A site made largely of loops poses an awkward chemical problem: exposed backbone groups need hydrogen-bond partners, while the prolines and aromatic rings among them need nonpolar cover. The lysozyme considered here presents such a surface, with a few charges at its edges, to a 64-residue minibinder. All structures are modelled rather than measured, so every effect on binding drawn from them is a prediction.

The target sequence is: MKASIFAAVVYATIGSVFAAKPEGIDVSGYQPNMDWAKVKANGIQFAYIKATESTNYKNPEFNKQYTGATNHGIIRGAYHFAQPSKSSGAAQANYFVANGGGWSADGITLPGALDLEAGCHGLSQTAMVNWIRDFSNTYHGKTGRYPVFYTTTSWWQQCTGNNGSFGNNNPLWIARWGSSPGPLPNGWGFHTFWQYADKGPNPGDADNFNGDTAGLKRFAKGG

The starting binder is: MKTVRVRYRGKEYEFRPIEEEPGTYAEVILDGRVLVDVYFTRRLEELSEEELKEFLEKVEKFEE

Structure prediction before any mutation:
């Protein structure tokens, strides 16, 4: 599957749909030394960049990566790797915002994303939902935007009991490597971002935005 | 699968189904331009015009 996916992505960049859905990447400390000029030249329009994890980790490459994307005209935002068993959602949202996770209506900053993965961290479904709501409400209170949730459908089903109460406020960044985003978690009738591969011609993971370039700009600005 | 047309708030929207499994994806089209791909747990023809308009309310909020 990975070989056919990457071949399709390569051939799509040559022959079909650059203009239909904006391409993006997500990166972390595993991508030091980014060549942002090449990333931009390859048609990448947005980037999510890891800022923080828990309340005690900052991506050491964050400032360089964030500034690099900015200087090459790439719309960018930060993401936070959730550690729900380590501290409250509010504590992690505060740490995230203090360390690069904020938002402004400048048209080039995406609302911050909450990365939900790596099992259920020993929390019940009810405790996980309460943690996510605490993070989301705190982030919204500090920034005026609801955070984007990065998740798989299976993680959401398993760890939240397929809770349906977030889809009206929190944009979805669905992770499913393949030819479609697949079934969405309960409460979402559409995704905002799709992580569709973990490799390709650019560093990090490959994403697209569910809309067009004008839509991506509106989403960044506040819409 | 057939395109379904819905007039909502003076605009003519189209839902153009995408054929692939495991659910029903459709393109929401306005003025010949695809705005967003949407996902339904039911077949498009099983949704009433009222249900599609409720969906379009969410799409419009997201787009504006």
């Amino acid at each position: 599957m990975k070989a056919s996916i990457f071949a399709a992505v390569v051939y799509a960049t040559i022959g079909s749909v650059f203009a239909a859905k904006p391409e993006g990447i997500d990166v972390s400390g595993y991508q030091p030394n980014m060549d942002w000029a090449k990333v931009k030249a390859n048609g990448i329009q947005f980037a999510y960049i890891k800022a923080t994890e828990s309340t005690n980790y900052k991506n050491p490459e964050f400032n360089k990566q964030y500034t690099g994307a900015t200087n090459h005209g790439i719309i960018r935002g930060a993401y936070h790797f959730a550690q729900p068993s380590k501290s409250s959602g509010a504590a992690q949202a505060n740490y995230f915002v203090a360390n690069g996770g904020g938002w402004s209506a400048d048209g080039i900053t995406l609302p911050g994303a909450l990365d939900l993965e790596a099992g259920c961290h020993g929390l019940s479904q009810t405790a996980m939902v309460n943690w996510i709501r605490d993070f989301s409400n705190t982030y919204h209170g500090k920034t005026g935007r609801y955070p984007v949730f990065y998740t798989t459908t299976s993680w959401w089903q398993q760890c939240t009991g397929n809770n349906g109460s977030f889809g009206n406020n929190n944009p979805l960044w669905i992770a499913r490597w393949g030819s479609s985003p697949g079934p969405l978690p309960n409460g979402w009738g559409f995704h905002t971002f799709w992580q569709y591969a973990d490799k390709g011609p650019n560093p990090g993971d490959a994403d697209n935005f569910n809309g067009d370039t004008a839509g991506l700009k509106r989403f960044a600005k506040g819409g | 699968m057939k395109t379904v047309r819905v007039r909502y708030r003076g605009k003519e929207y189209e839902f153009r189904p995408i054929e692939e499994e495991p659910g029903t994806y459709a393109e929401v089209i306005l003025d010949g331009r695809v705005l967003v791909d949407v996902y339904f747990t039911r077949r498009l023809e099983e949704l009433s015009e009222e249900e599609l308009k409720e969906f379009l309310e969410k799409v419009e909020k997201f787009e504006e």

Initially, the binder's fourth strand and its helix surround target F190 with V36, V38, F55, V59 and F62, while binder P22, Y25 and Y39 cover target P181 to L184. Each round mutates the parent sequence, meaning the best design so far. Residues below belong to the binder unless assigned to the target.

Round 1 introduces V59A+E63L into the helix, where V59 rests on target F190 and E63 forms a salt bridge with target R218. The pair is predicted to diminish binding and is dropped. A59 still meets the ring, and L63 makes a backbone hydrogen bond to the arginine. Thinner nonpolar cover or the missing charge pair could be responsible.

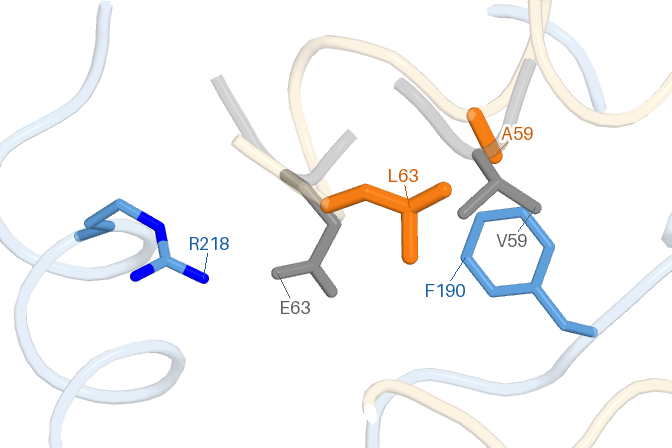
V59A+E63L beside target F190 and R218, with old side chains in gray, new ones in orange and target residues in blue. Dashes in these pictures mark polar contacts in a single prediction; the text follows the consensus of the predictions, so the two can differ.

Round 2 combines P22G+D37Y+K58L+F62L. P22 lies against target P183, D37 pairs with target K21, K58 grazes target N168 and F190, and F62 covers target F190 and T192. Predicted affinity is far lower. The variant cannot be placed reliably on the target, so any explanation is tentative, but it gives up a charge partner and an aromatic ring at once.

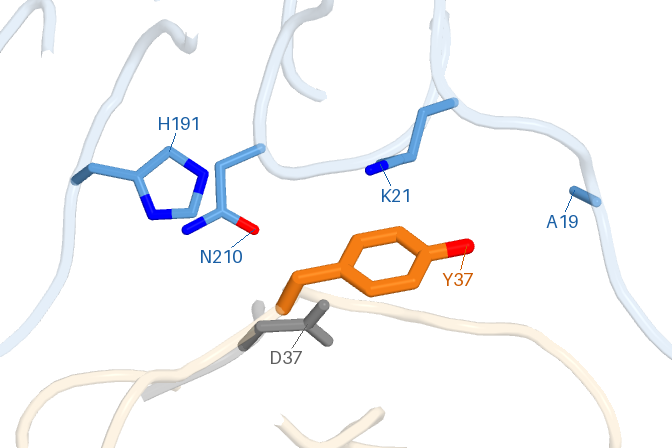
D37Y with target A19, K21, H191 and N210.

In round 3, V36E+Y39F alters the fourth strand. V36 touches target F190, while Y39 lies on target P183 and L184 and shares a backbone hydrogen bond with target G189. The mutations are predicted to impair binding severely, and no dependable pose emerges. Burying a carboxylate beside a phenyl ring is plausibly costlier than deleting a hydroxyl, although the two effects are not separated.

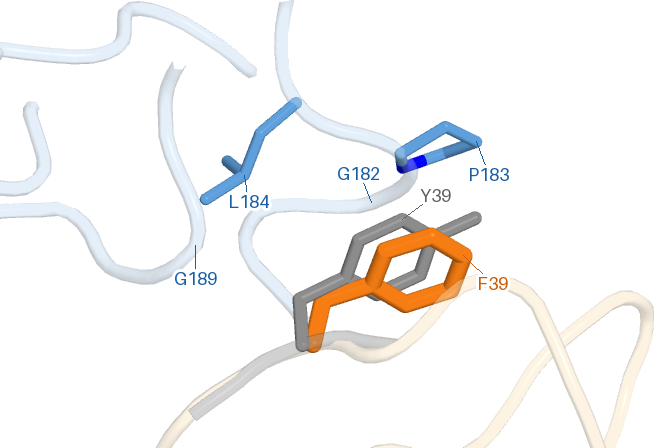
Y39F overlaid on the parent pose, near target G182, P183, L184 and G189.

Round 4 applies V59L+F62P to two helix residues that contact target F190, with F62 also reaching target T192. Predicted affinity is much lower, and the bound arrangement is uncertain. Proline lacks the amide hydrogen that a helix uses, so it may distort the last turn as well as removing the aromatic contact.

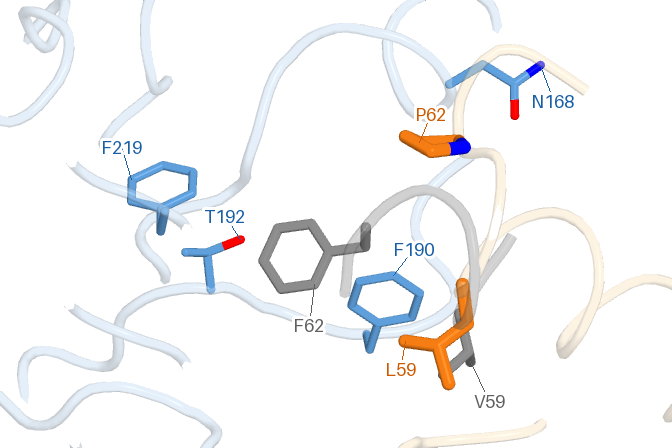
V59L+F62P superimposed on the parent pose, with target N168, F190, T192 and F219.

Round 5 tests F55M+E63L, replacing the helix phenylalanine that sits against target G189 and F190 and the glutamate paired with target R218. This combination is predicted to boost binding greatly and becomes the parent sequence. M55 keeps both contacts, and L63 hydrogen-bonds to the arginine through the backbone. Flexible methionine may fit the loop better than a rigid ring. Since E63L also appears in round 1, F55M is the tempting explanation, but neither is tested alone.

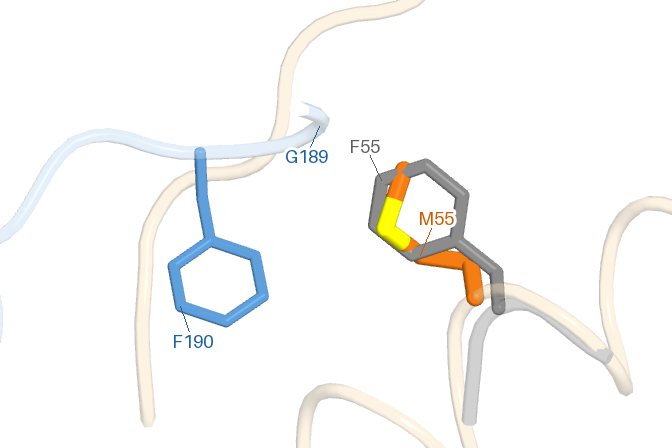
F55M next to target G189 and F190.

Round 6 makes Y25E+D37N. On the third strand, Y25 covers target P181 and G182 and hydrogen-bonds to the glycine's backbone; D37 supplies the salt bridge to target K21. The change is predicted to diminish binding sharply. E25 retains only the proline contact, and N37 offers the lysine a neutral hydrogen bond. Weakening both attachments probably outweighs a new contact between V34 and target F18.

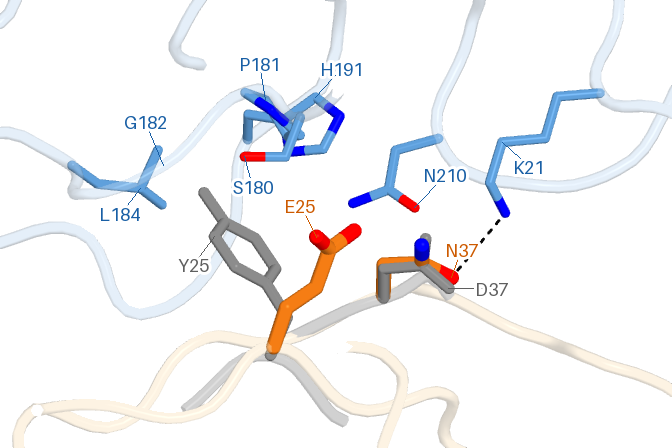
Y25E+D37N among target K21, P181, G182 and N210.

Round 7 brings R16K+Y39F+F62M+E64M. R16 has no stable partner and E64 only brushes target R218, whereas Y39 covers target P183 and L184, and F62 now meets target F190, T192 and F209. Predicted affinity is far lower. F39 preserves the tyrosine's contacts, but M62 touches only target P171 and F190. The binder shifts, separating E19 from target S180 and P22 from target P183, perhaps because the ring at position 62 helps to orient it.

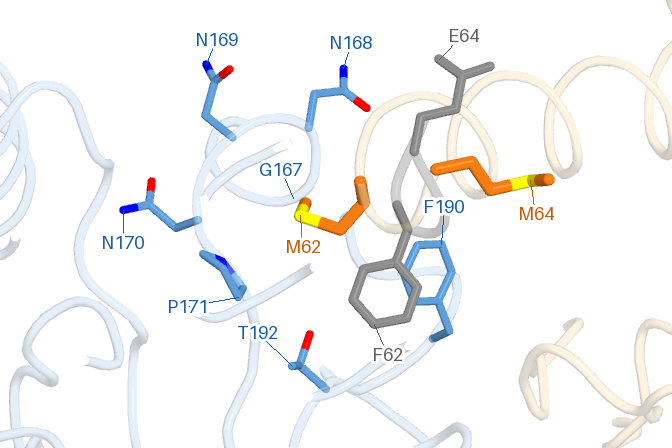
F62M+E64M with target N168, P171, F190 and T192.

In round 8, V36S+Y39D+M55W+L63E replaces three residues that together cover target P183, L184, G189, F190 and N210, along with the leucine whose backbone bonds to target R218. The set is predicted to impair binding heavily. No trustworthy pose is available, though putting small polar groups at two packing positions on the strand is a likely liability.

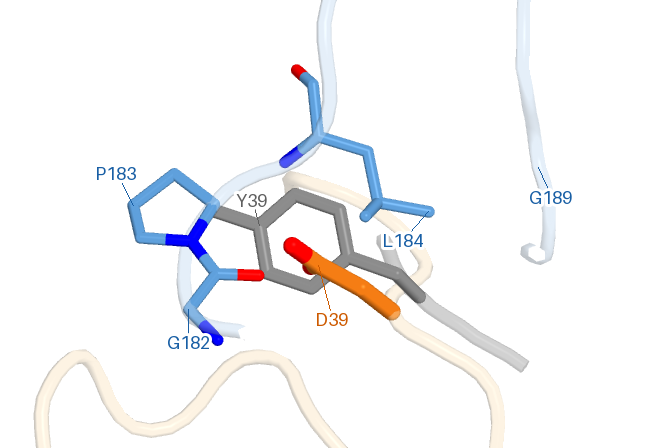
Y39D laid onto the parent pose, beside target G182, P183, L184 and G189.

Round 9 examines Y39K+F62Y, changing the ring on target P183 and L184 and the ring on target F190, T192 and F209. Predicted affinity is lower. Y62 keeps its contacts and adds a hydrogen bond to the backbone of target N210. K39 holds its backbone bond, but both it and P22 lose target P183, suggesting that uncovering this proline costs more than the added bond returns.

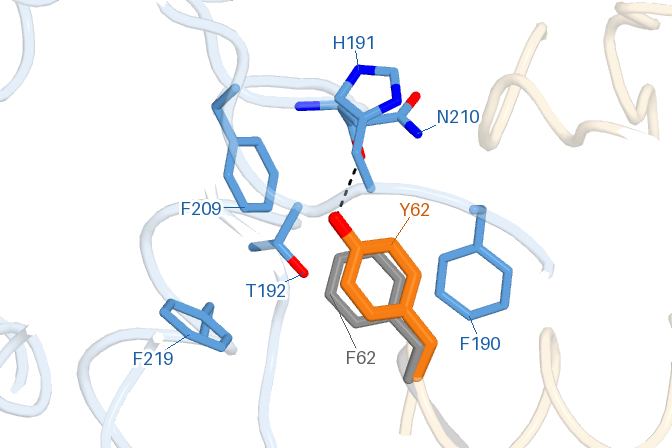
F62Y amid target F190, T192, F209 and N210.

Round 10 pairs Y39L+K58F, at the tyrosine over target P183 and L184 and the helix lysine that skims target N168 and F190. Together they are predicted to diminish binding greatly. L39 keeps the same partners and F58 packs more fully, so the local contacts do not explain the result. The cost may lie elsewhere: E19 loses target S180, P22 loses target P183, and R33 approaches the like-charged target R218.

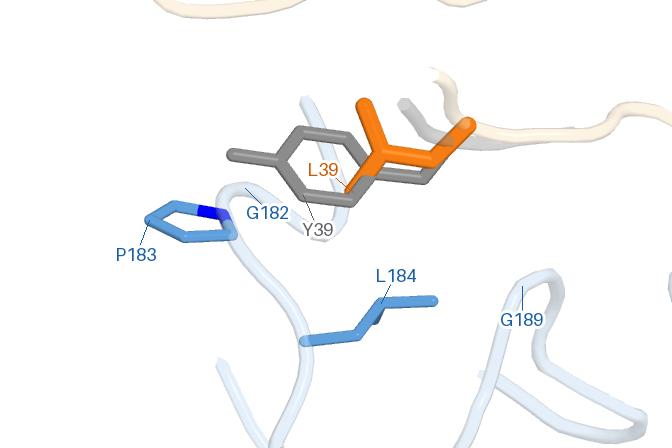
Y39L alongside target G182, P183, L184 and G189.

Round 11 introduces P17V+R33K+V34A+L47V in the second strand, the fourth strand and a loop, at positions without steady target contacts in the parent sequence. These mutations are predicted to improve binding, and all four are carried forward. K33 forms a salt bridge with target D212, A34 lightly touches target V17, and the two new valines have no lasting partner. The charge pair is a plausible contributor, though its share cannot be isolated.

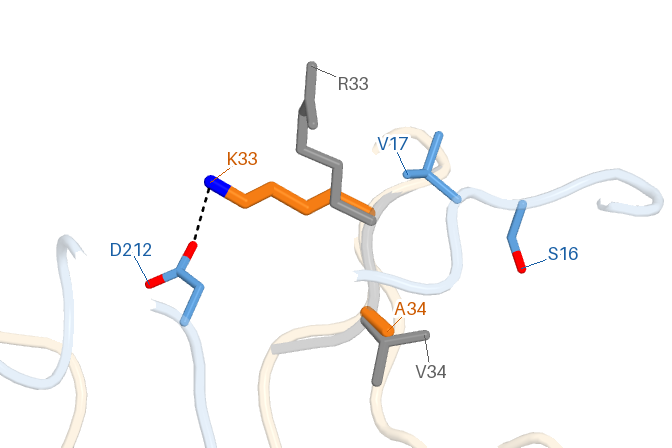
R33K+V34A with target S16, V17 and D212.

Round 12 tries R16H+E19N+Y25V+A34L. In the new parent sequence, R16 engages target S16 and F18, E19 hydrogen-bonds to target S180, Y25 covers target P181 and G182, and A34 grazes target V17. Predicted affinity is much lower. The first three positions disengage, the binder moves, and F62 leaves target F209. New packing of L34 and I29 against target F18 apparently cannot compensate for shorter side chains at three contacts.

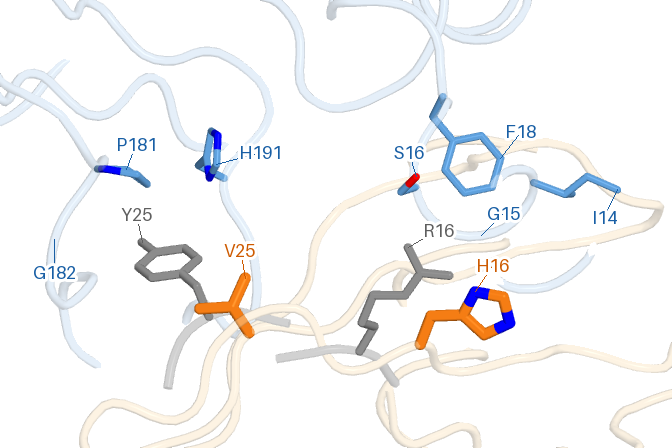
Y25V+R16H near target S16, F18, P181 and G182.

In round 13, D37E+Y39L lengthens the acid paired with target K21 and replaces the ring over target P183 and L184. The pair is predicted to impair binding. The salt bridge, packing and backbone bonds all persist, and E37 additionally leans on the lysine, so the contacts offer no clear cause. Leucine may match the proline surface less well than a flat ring does.

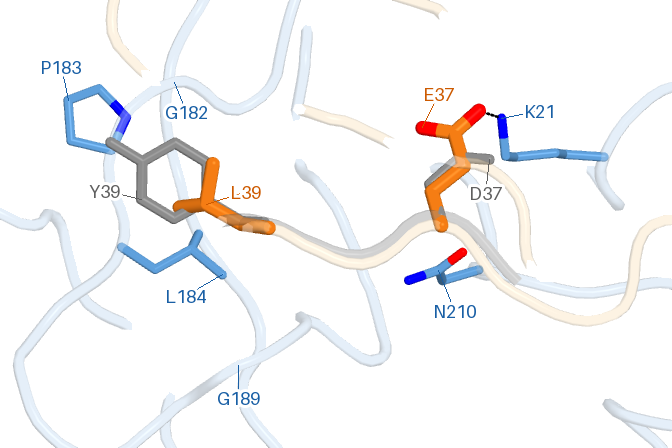
D37E+Y39L with target K21, P183, L184, G189 and N210.

Round 14 makes Y39H+K58N, changing that same tyrosine and a lysine that now rests on target F190. Predicted affinity is lower than for the parent sequence. H39 maintains the tyrosine's contacts, while N58 only brushes target N168 and F190. A smaller, more polar ring and the loss of lysine's long hydrocarbon stem may both reduce nonpolar burial.

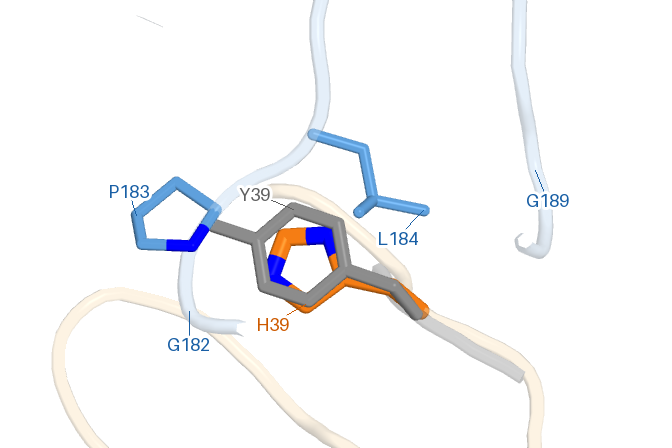
Y39H beside target G182, P183, L184 and G189.

Round 15 applies E19A+E54R, affecting the strand glutamate that hydrogen-bonds to target S180 and a helix glutamate with no regular partner. Predicted affinity is essentially unchanged, and the parent sequence is retained. The pose shifts, and neither new residue holds a target contact. The bond to the serine therefore seems dispensable, unless E54R offsets its loss.

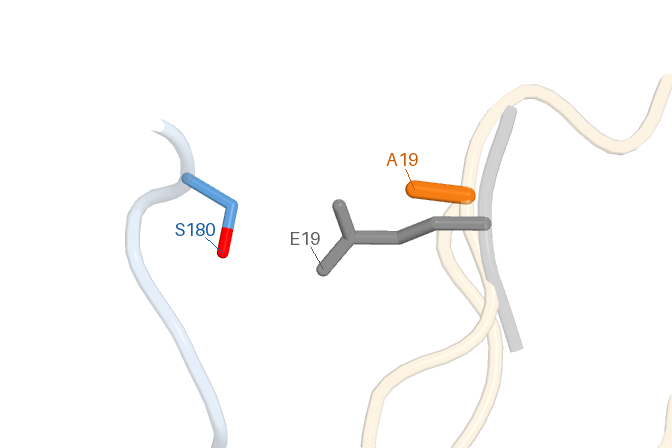
E19A and target S180.

Round 16 combines G32N+V36H+F62S+E64T. Loop residue G32 shares a backbone hydrogen bond with target V17, V36 touches target F190 and N210, F62 covers target F190, T192 and F209, and E64 skims target R218. The set is predicted to diminish binding substantially. In a displaced pose, N32 loses the backbone bond, T64 is unengaged, and S62 reaches only target F190. These losses probably outweigh the hydrogen bond that H36 gains to the backbone of target N210.

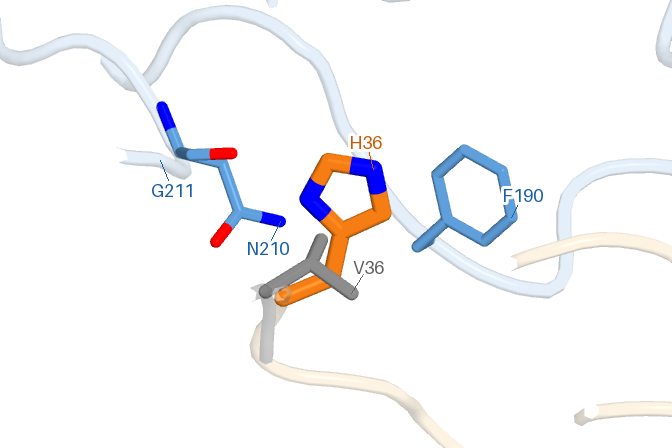
V36H with target F190, N210 and G211.

Round 17 tests K2E+E19A+M55K+K58P. K2 has no steady contact, E19 bonds to target S180, and M55 and K58 lie against target G189 and F190, respectively. The mutations are predicted to impair binding. A19 loses its bond, while K55 and P58 keep their neighbours. Given round 15, a proline within the helix or a charge at position 55 is a likelier cause than E19A.

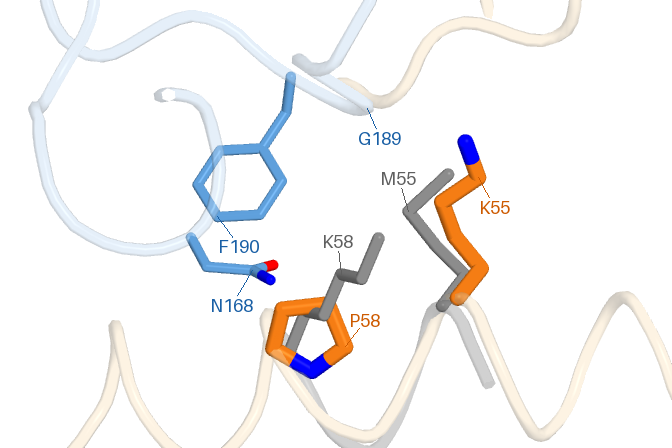
M55K+K58P near target N168, G189 and F190.

Round 18 introduces I29F+G32S+K58I+F62G. I29 touches target S16, G32 bonds to target V17, and K58 and F62 both meet target F190, with F62 extending to target T192 and F209. Predicted affinity is far lower. Of the four new residues, only I58 stays in contact, and as the binder shifts, V36 and V59 also leave target F190. Glycine at position 62 may undo this cluster by removing a ring and loosening the helix, although the other mutations could contribute.

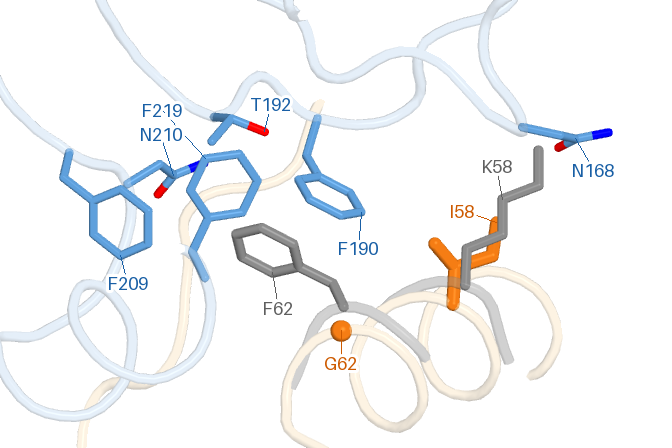
K58I+F62G with target N168, F190, T192 and F209.

The best design is the parent sequence established in round 11, which carries P17V+R33K+V34A+L47V+F55M+E63L and has a far higher predicted affinity than the starting binder.

Its sequence is: MKTVRVRYRGKEYEFRVIEEEPGTYAEVILDGKALVDVYFTRRLEEVSEEELKEMLEKVEKFLE

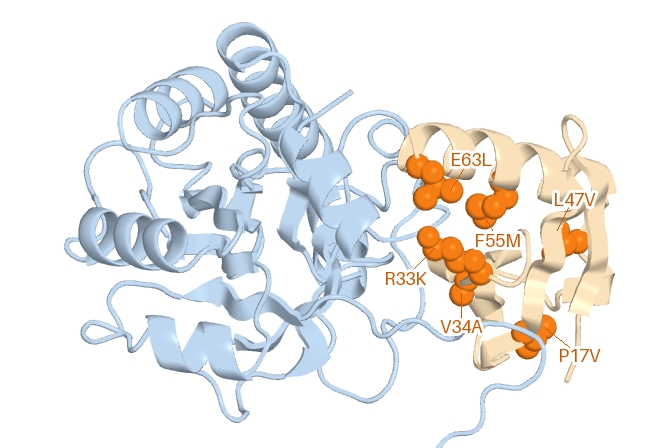
The whole final complex, with the target in pale blue, the binder in pale orange and side chains that differ from the start as orange spheres.

The predictions favor a binder that encloses target F190 in nonpolar surface, using valines at 36, 38 and 59, the stem of K58, and an aromatic ring at 62 that also reaches target T192 and F209. Methionine at 55, against target G189, is favored in combination with leucine at 63. Along target P181 to L184, the preferred cover is P22 with tyrosines at 25 and 39. Every variant replacing Y25, V36, Y39 or F62 has lower predicted affinity, though each carries other mutations too.

Around this core, the models favor backbone hydrogen bonds from G32, D37 and Y39 to target V17, N210 and G189, respectively, with aspartate at 37 facing target K21 and lysine at 33 facing target D212. The hydrogen bond to target S180 and the salt bridge to target R218 appear expendable. The predictions argue against polar or charged replacements at the nonpolar packing positions, against proline or glycine in the helix, and against giving up the rings at 25, 39 and 62, even when new contacts appear elsewhere.